# Minibinder variants against a nicotinamide-nucleotide amidohydrolase family protein

Target, a nicotinamide-nucleotide amidohydrolase family protein from Actinomycetota: MQTAPELINALKQRGETVSTVESLTGGLLCASLTDVAGSSAVVRGGVVAYTIDAKRDVVAVDPALLREHGAVSAQVAVALADRILAIFGSTWALSTTGVAGPATQEGKPVGTVFVGVSGPYSEVLELHLEGDRYDIRQQTCQAAMELLLRALEYEREAVSLE

Starting minibinder: MKTFTYEFDGKKYHIEVEFDDDGMVVVRAYQDDNEPISLQLLVPKNLDRNAEKREKAMEFAVERIKDWIEYFDENR

Predicted complex (target, then binder):
């Protein structure tokens, strides 16, 4: 996979770090990053917050957000990333939450995915992915890494809006 | 809410951009009746007092979603 080596290299050149918090991807995102030799220079770590209880109890996502929006939501994706950013003290944090299938979740169809990035600024990307459970989880990891890679490119402009 | 069309590689996308209740810029793109691509950009709350910053934030969000449209088109 070309995106993971490219992202690791970009973070190394910038002297920046990343952490992850994953739901539907079950640790695959962090594994994809750490597959790259030398990634320990930039990957601080990750958490798998697979269940709603883990998001509330381990990651300390505000229970009101979970009640109001559900775990598969832009709001929870942001909250997850913000919490993990603080926990690891990394420059950036990536979050994943969504419906890999085969069953729907929270009334949302299979393939509904939110990928969040937090750091100097925050973004959330909502996707409607096709394929089976494996395909959806793999595409989510790819989109998460791409989200951060593009965020590095646009960071200067995003920060100037503050 | 602002709306417009964006054309890439012969395909037409409808883009919607607005501020939500929390002051975040939300941009969405649709290709015909397909599921939306949605991008949320966190914008400082005090931008409500500065029309220039609000306009720049929406332009930035629109630029971001056009990049995502091109990415998904290339990877389909």
């Amino acid at each position: 996979m070309q995106t993971a080596p490219e992202l690791i290299n970009a973070l190394k050149q910038r002297g920046e770090t990343v952490s992850t918090v994953e739901s539907l991807t079950g640790g695959l995102l962090c594994a994809s990053l750490t597959d790259v030799a030398g990634s320990s220079a930039v990957v601080r770590g990750g958490v798998v917050a697979y269940t709603i209880d883990a998001k509330r109890d381990v990651v300390a996502v505000d229970p009101a957000l979970l009640r109001e929006h559900g775990a598969v939501s832009a709001q929870v994706a942001v909250a997850l990333a913000d919490r993990i950013l603080a926990i690891f003290g990394s420059t950036w944090a990536l979050s994943t939450t969504g419906v890999a299938g085969p069953a729907t979740q929270e009334g949302k169809p299979v393939g509904t995915v939110f990928v969040g990035v937090s750091g100097p600024y925050s973004e959330v990307l909502e996707l409607h992915l096709e394929g089976d459970r494996y395909d959806i989880r793999q595409q989510t990891c790819q989109a998460a890494m791409e989200l951060l890679l593009r965020a590095l490119e646009y960071e200067r402009e995003a920060v100037s809006l503050e | 809410m602002k709306t417009f069309t964006y054309e890439f590689d012969g395909k037409k996308y409808h883009i919607e951009v607005e501020f939500d209740d929390d002051g975040m810029v939300v941009v969405r793109a649709y290709q015909d009746d397909n599921e939306p691509i949605s991008l949320q950009l966190l914008v400082p709350k005090n931008l409500d007092r500065n029309a220039e910053k609000r306009e720049k934030a929406m332009e930035f969000a629109v630029e971001r979603i056009k990049d995502w449209i091109e990415y998904f088109d290339e990877n389909r």

All structures and outcomes here were computed, and none was confirmed by experiment.

## Binder strand 4 and its surroundings

The predicted interface after I37V was plausibly more stable, and this variant became the parent sequence. Binder Ile37, on strand 4, had only grazed target Leu125 and Glu126, and the smaller valine made no steady contact. A salt bridge from binder Arg64 to target Glu123 also disappeared, so the contacts did not explain the gain.

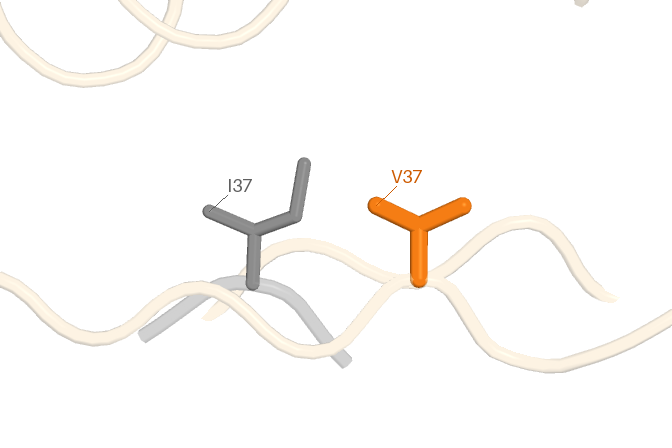
I37V, with the old side chain gray and the new one orange; target residues, blue in the close-ups, are too distant to appear here. Here and below, any dashes link polar atoms that lie close in one sampled model; the text goes by what most predictions agree on, which may be fewer bonds.

L42F+F60E was computed to be equivalent to the parent sequence and was not kept. On binder strand 4, Phe42 settled against target Ala74, Phe114 and Val124, where leucine had made little contact. On helix 2, Glu60 gave up packing against target Tyr121, Glu157, Ala158 and Leu161 and put a negative charge near Glu157. A gain and a loss may have cancelled.

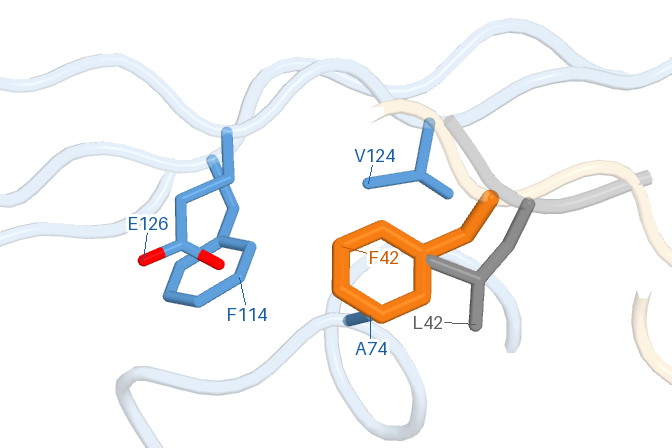
L42F with target Ala74, Phe114, Val124 and Glu126.

Q40Y improved predicted affinity and was carried forward. Binder Gln40, on strand 4, had only brushed the target. Tyrosine packed against target Ala74, Phe114 and Val124, paired its backbone with Val124 and hydrogen-bonded to Glu126. A ring with a polar tip probably suited this nonpolar patch bordered by an acid.

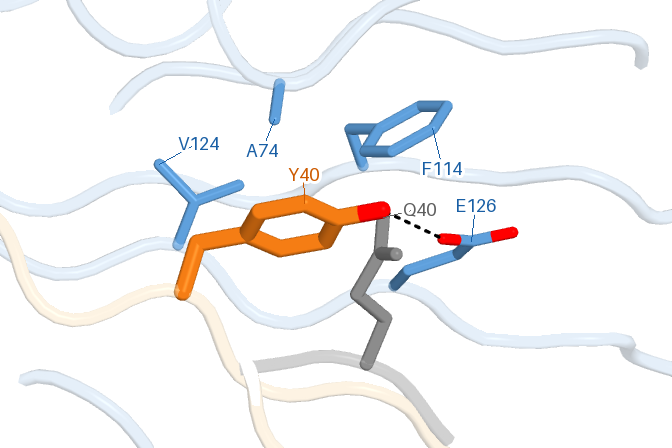
Q40Y with target Ala74, Phe114, Val124 and Glu126.

After M24K the modelled interface was plausibly less stable, and the substitution was dropped. Binder Met24, on strand 3, had rested against target Gln75, whereas lysine found no lasting partner. Binder Tyr40 also lost target Phe114, so reduced packing may have been the cost.

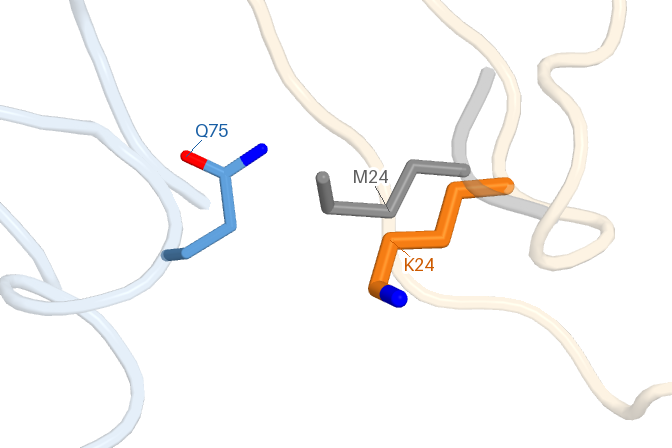
M24K with target Gln75.

## Binder helix 2

H14T+K53L was predicted to be worse than the parent sequence and was set aside. Binder position 14, on strand 2, had no steady target contact with either residue. On helix 2, Lys53 had skimmed target Ser160, Leu161 and Glu162, and leucine held none of them. Losing a positive charge near that acidic chain end may have mattered, but neither substitution was tested alone.

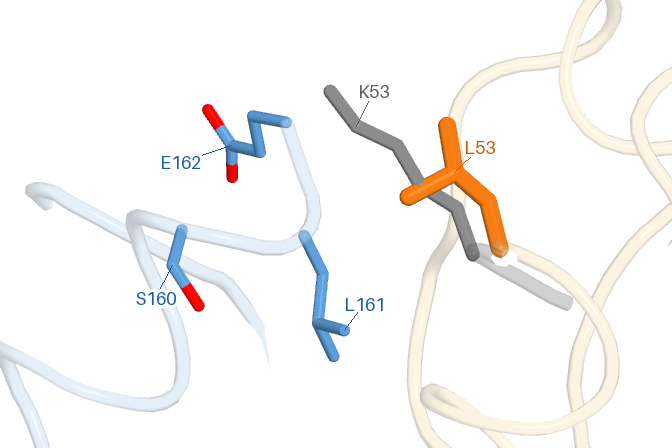
K53L with target Ser160, Leu161 and Glu162.

F60M+Y71F sharply diminished predicted affinity and was discarded. On binder helix 2, Met60 kept target Glu157, Ala158 and Leu161 but lost Tyr154. Binder Phe71 still lay against target Glu146 and Arg150, but lacked the hydroxyl that had bonded to Gln142. Binder Tyr40 lost contacts too, and the damage could not be assigned to one substitution.

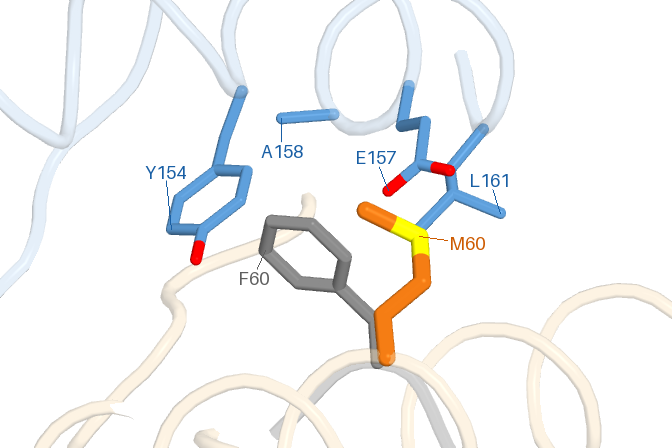
F60M with target Tyr154, Glu157, Ala158 and Leu161.

The predicted interface after R64F was plausibly far less stable, so arginine stayed. Binder Arg64 had leaned on target Tyr154. The phenylalanine could not be placed reliably, leaving no contacts from which to explain the drop.

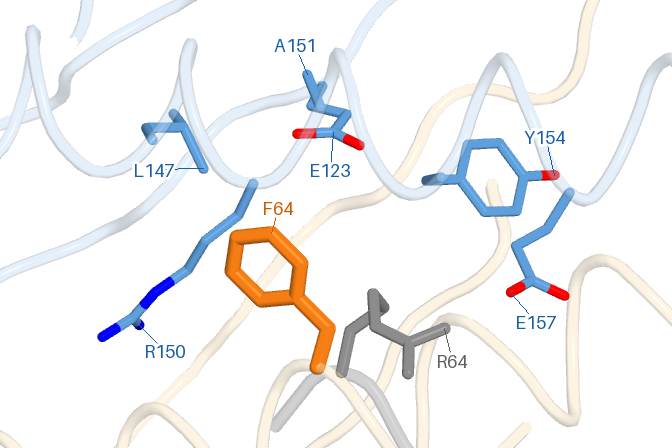
R64F with target Glu123, Leu147, Arg150, Ala151, Tyr154 and Glu157.

S38T+F60L came out worse than the parent sequence in the prediction and was not adopted. On binder strand 4, Thr38 preserved serine's backbone pairing and packing with target Glu126. Binder Leu60 reached target Glu157 and Leu161 but no longer Tyr154 or Ala158, which made the missing ring the likelier cause.

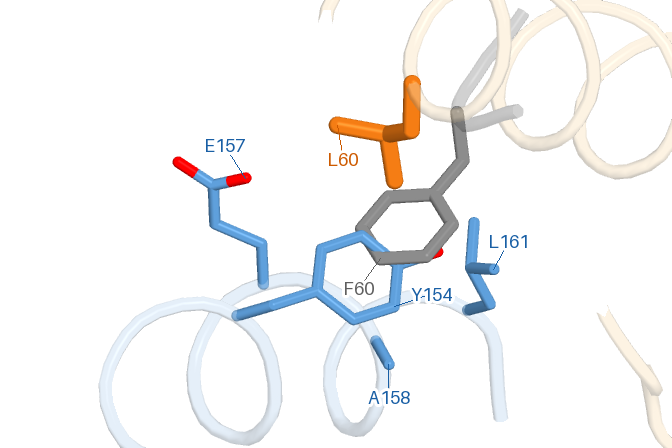
F60L with target Tyr154, Glu157, Ala158 and Leu161.

Predicted affinity fell with K53N+R64Y, and the parent sequence stood. Binder Asn53 lost lysine's light touch on the target's chain end. Binder Tyr64 retained target Tyr154 and added a hydrogen bond to Glu123, but binder Leu41, Pro44 and Phe60 each lost some packing. The bulky ring may have disturbed the fit, although its effect was not separated from that of K53N.

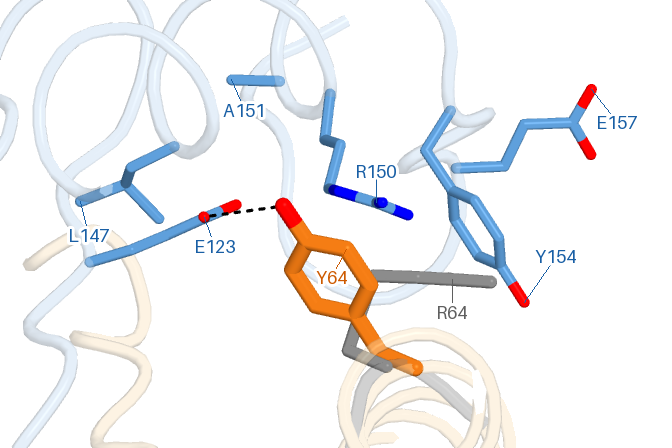
R64Y with target Glu123, Leu147, Arg150, Ala151, Tyr154 and Glu157.

## The paired strands and the binder helices

With S38T+L47V the modelled interface was plausibly more stable, and both substitutions were kept. Binder Thr38 engaged target Glu126 as serine had, and Val47, on helix 1, only grazed target Leu161 and Glu162, much as leucine had grazed Leu161. The benefit may have been indirect: binder Asp67 gained a salt bridge to target Arg150, and binder Lys53 bonded to the backbone of target Glu162.

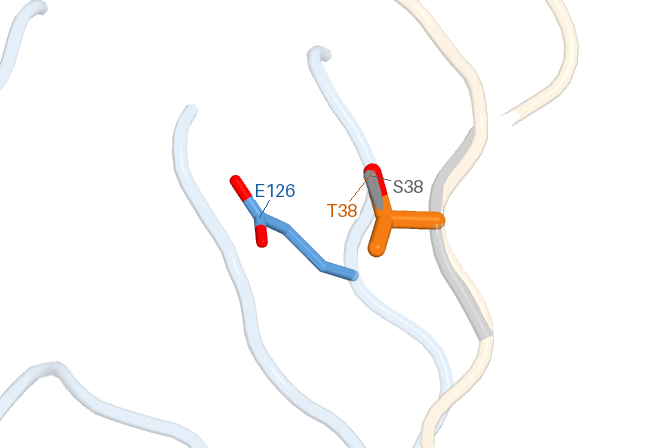
S38T with target Glu126.

L39Y+E63I was computed to be better and became the parent sequence. On binder strand 4, Tyr39 kept leucine's packing against target Glu123 and added a hydrogen bond to it. On helix 2, Ile63 stayed against target Tyr154 while removing a negative charge beside Glu157. Either substitution could have helped on this acidic surface.

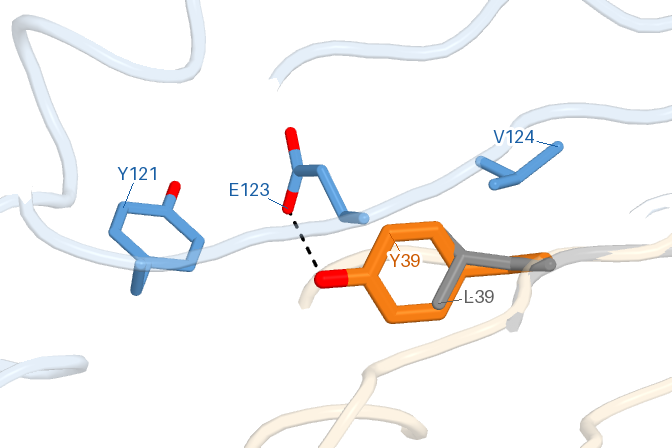
L39Y with target Tyr121, Glu123 and Val124.

E35L+L42F left predicted affinity about level and was not retained. Binder loop position 35 touched target His128 with either side chain. Binder Phe42 kept leucine's backbone bond to target Ser122 and reached Ala74, Val78 and Val124, but binder Met24 lost target Ala74 and Gln75. The ring seemed to trade one set of contacts for another.

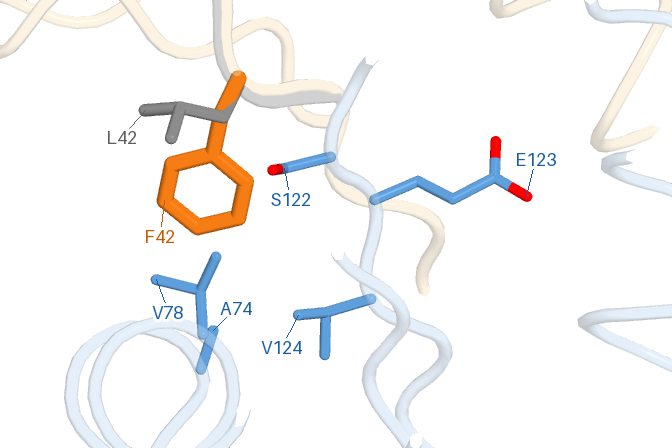
L42F with target Ala74, Val78, Ser122, Glu123 and Val124.

The predicted interface after F60L alone was plausibly less stable, so phenylalanine remained. Binder Leu60 again held target Glu157 and Leu161 while missing Tyr154 and Ala158, and binder Ile63 lost target Tyr154 as well. Leucine was apparently too small to cover this face of the target helix.

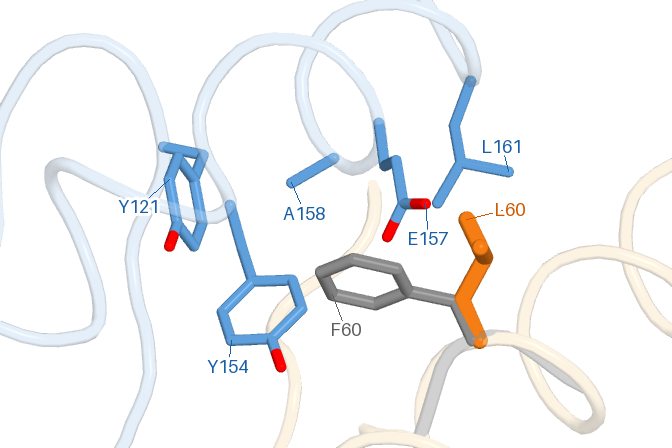
F60L with target Tyr121, Tyr154, Glu157, Ala158 and Leu161.

Y40H was predicted to be equivalent to the parent sequence, which stayed unchanged. Binder His40 lost target Phe114 but preserved the packing against Ala74 and Val124, the backbone pairing and the hydrogen bond to Glu126. A smaller polar ring appeared sufficient.

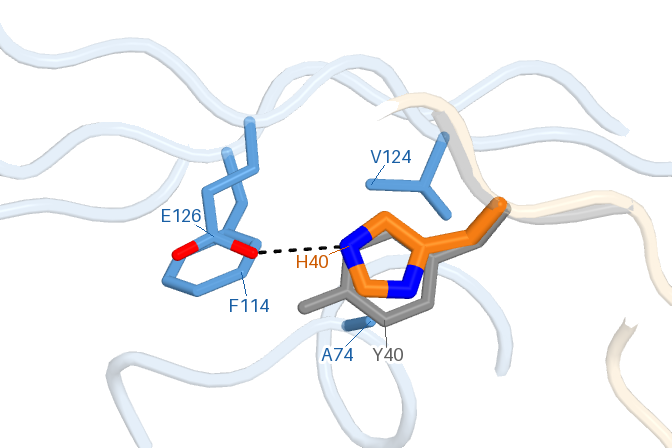
Y40H with target Ala74, Phe114, Val124 and Glu126.

R64K roughly retained predicted affinity and was not carried forward. By this stage binder Arg64 hydrogen-bonded to target Tyr121, formed a salt bridge with Glu123 and lay against Tyr154. Lysine did the same, suggesting that either long, positive side chain could serve.

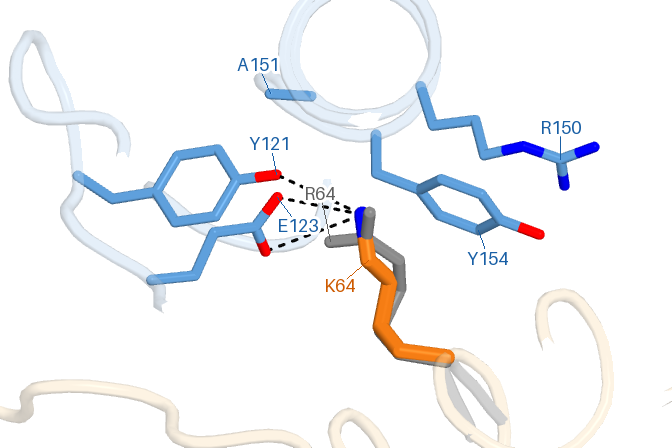
R64K with target Tyr121, Glu123, Arg150, Ala151 and Tyr154.

## Binder loops and the target's C-terminal helix

After V43I the modelled interface was plausibly much less stable, and the variant was discarded. Neither residue at this binder loop position touched the target steadily, so direct contacts offered no explanation. Binder Val37 lost target Leu127, and binder Leu41 and Arg64 lost target Tyr121, perhaps because the added bulk shifted the binder's own packing.

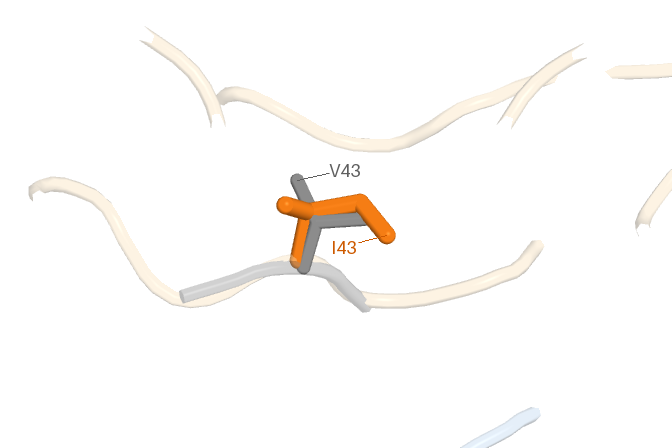
V43I, with no target residue near enough to be drawn.

P36V was computed to be on a par with the parent sequence and was not kept. Binder Pro36, in the loop before strand 4, had skimmed target Glu126 and His128, and valine skimmed only His128. Binder Glu35 gained a hydrogen bond to target His128 but approached the like charge of Glu126, changes that may have offset each other.

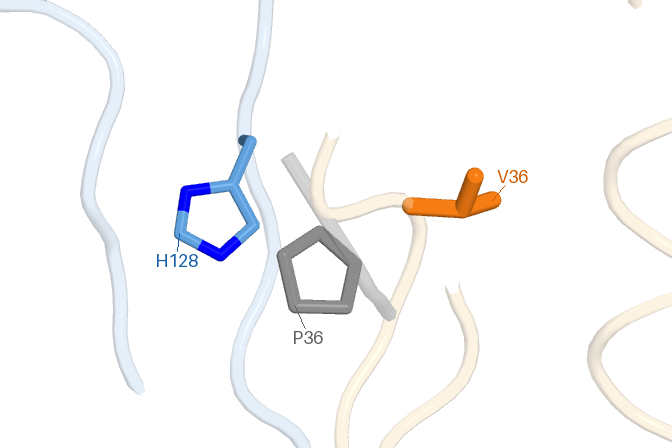
P36V with target His128.

Predicted affinity held about steady with D22Y, and aspartate stayed. Binder Asp22, in a loop, had hydrogen-bonded to target Gln75 while sitting near the acidic Glu68. Tyrosine instead bonded to target Glu68 and packed against it and His69. Giving up target Gln75 may have balanced the relief from repulsion.

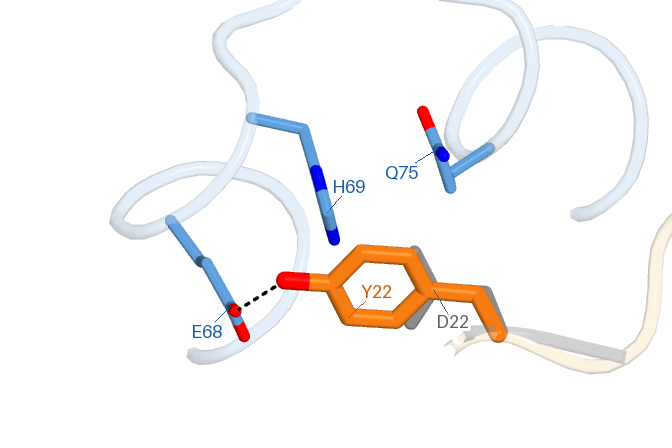
D22Y with target Glu68, His69 and Gln75.

The predicted interface after F60E alone was plausibly far less stable, and the substitution was rejected. Binder Phe60 had covered target Tyr154, Glu157, Ala158 and Leu161, whereas glutamate scarcely reached Ala158. An acid probably suited this partly nonpolar, partly acidic surface poorly. The earlier neutral result of L42F+F60E may have reflected compensation by binder Phe42 in a parent sequence that still had Gln40.

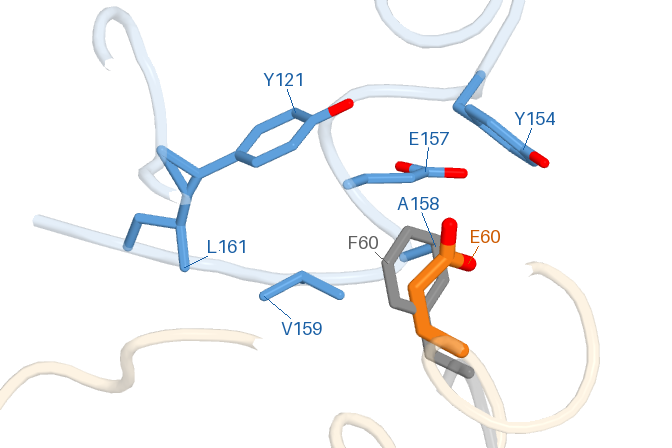
F60E with target Tyr121, Tyr154, Glu157, Ala158, Val159 and Leu161.

## The whole interface

The best design carried I37V+S38T+L39Y+Q40Y+L47V+E63I. It was predicted to be far better than the start, with a confidently modelled interface.

Final sequence: MKTFTYEFDGKKYHIEVEFDDDGMVVVRAYQDDNEPVTYYLLVPKNVDRNAEKREKAMEFAVIRIKDWIEYFDENR

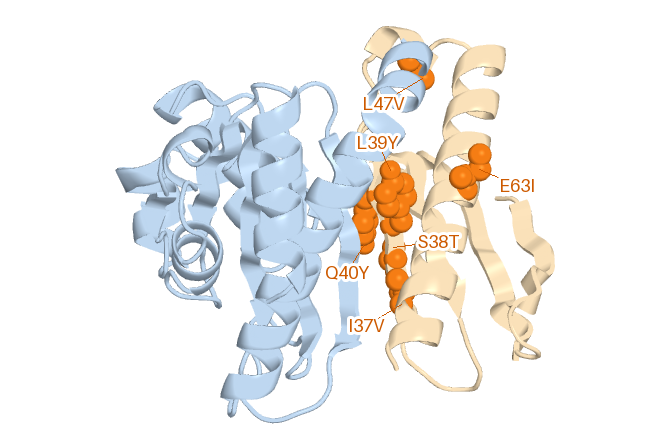
The final complex, with the target pale blue, the binder pale orange and the side chains that differ from the start as orange spheres.

The predictions favored a binder strand whose backbone paired at positions 38, 40 and 42 with target Glu126, Val124 and Ser122. Binder position 40 did well with a hydrogen-bonding ring, tyrosine or histidine, and position 37 with valine. Binder Tyr39 beside target Glu123 and uncharged Ile63 on the binder helix were favored as a pair, as were binder Thr38 and Val47.

On binder helix 2, the predictions favored phenylalanine at 60, spanning target Tyr154 to Leu161, and arginine or lysine at 64, facing target Glu123. Binder Trp68, Tyr71 and Phe72 together covered target Leu125, Leu127, Glu146, Leu147 and Arg150, although none was varied alone. The computed outcomes argued against smaller or acidic residues at binder position 60, aromatic rings at 64, lysine at 24 and isoleucine at 43. Both variants that replaced binder Lys53 also fared worse, though each carried another substitution.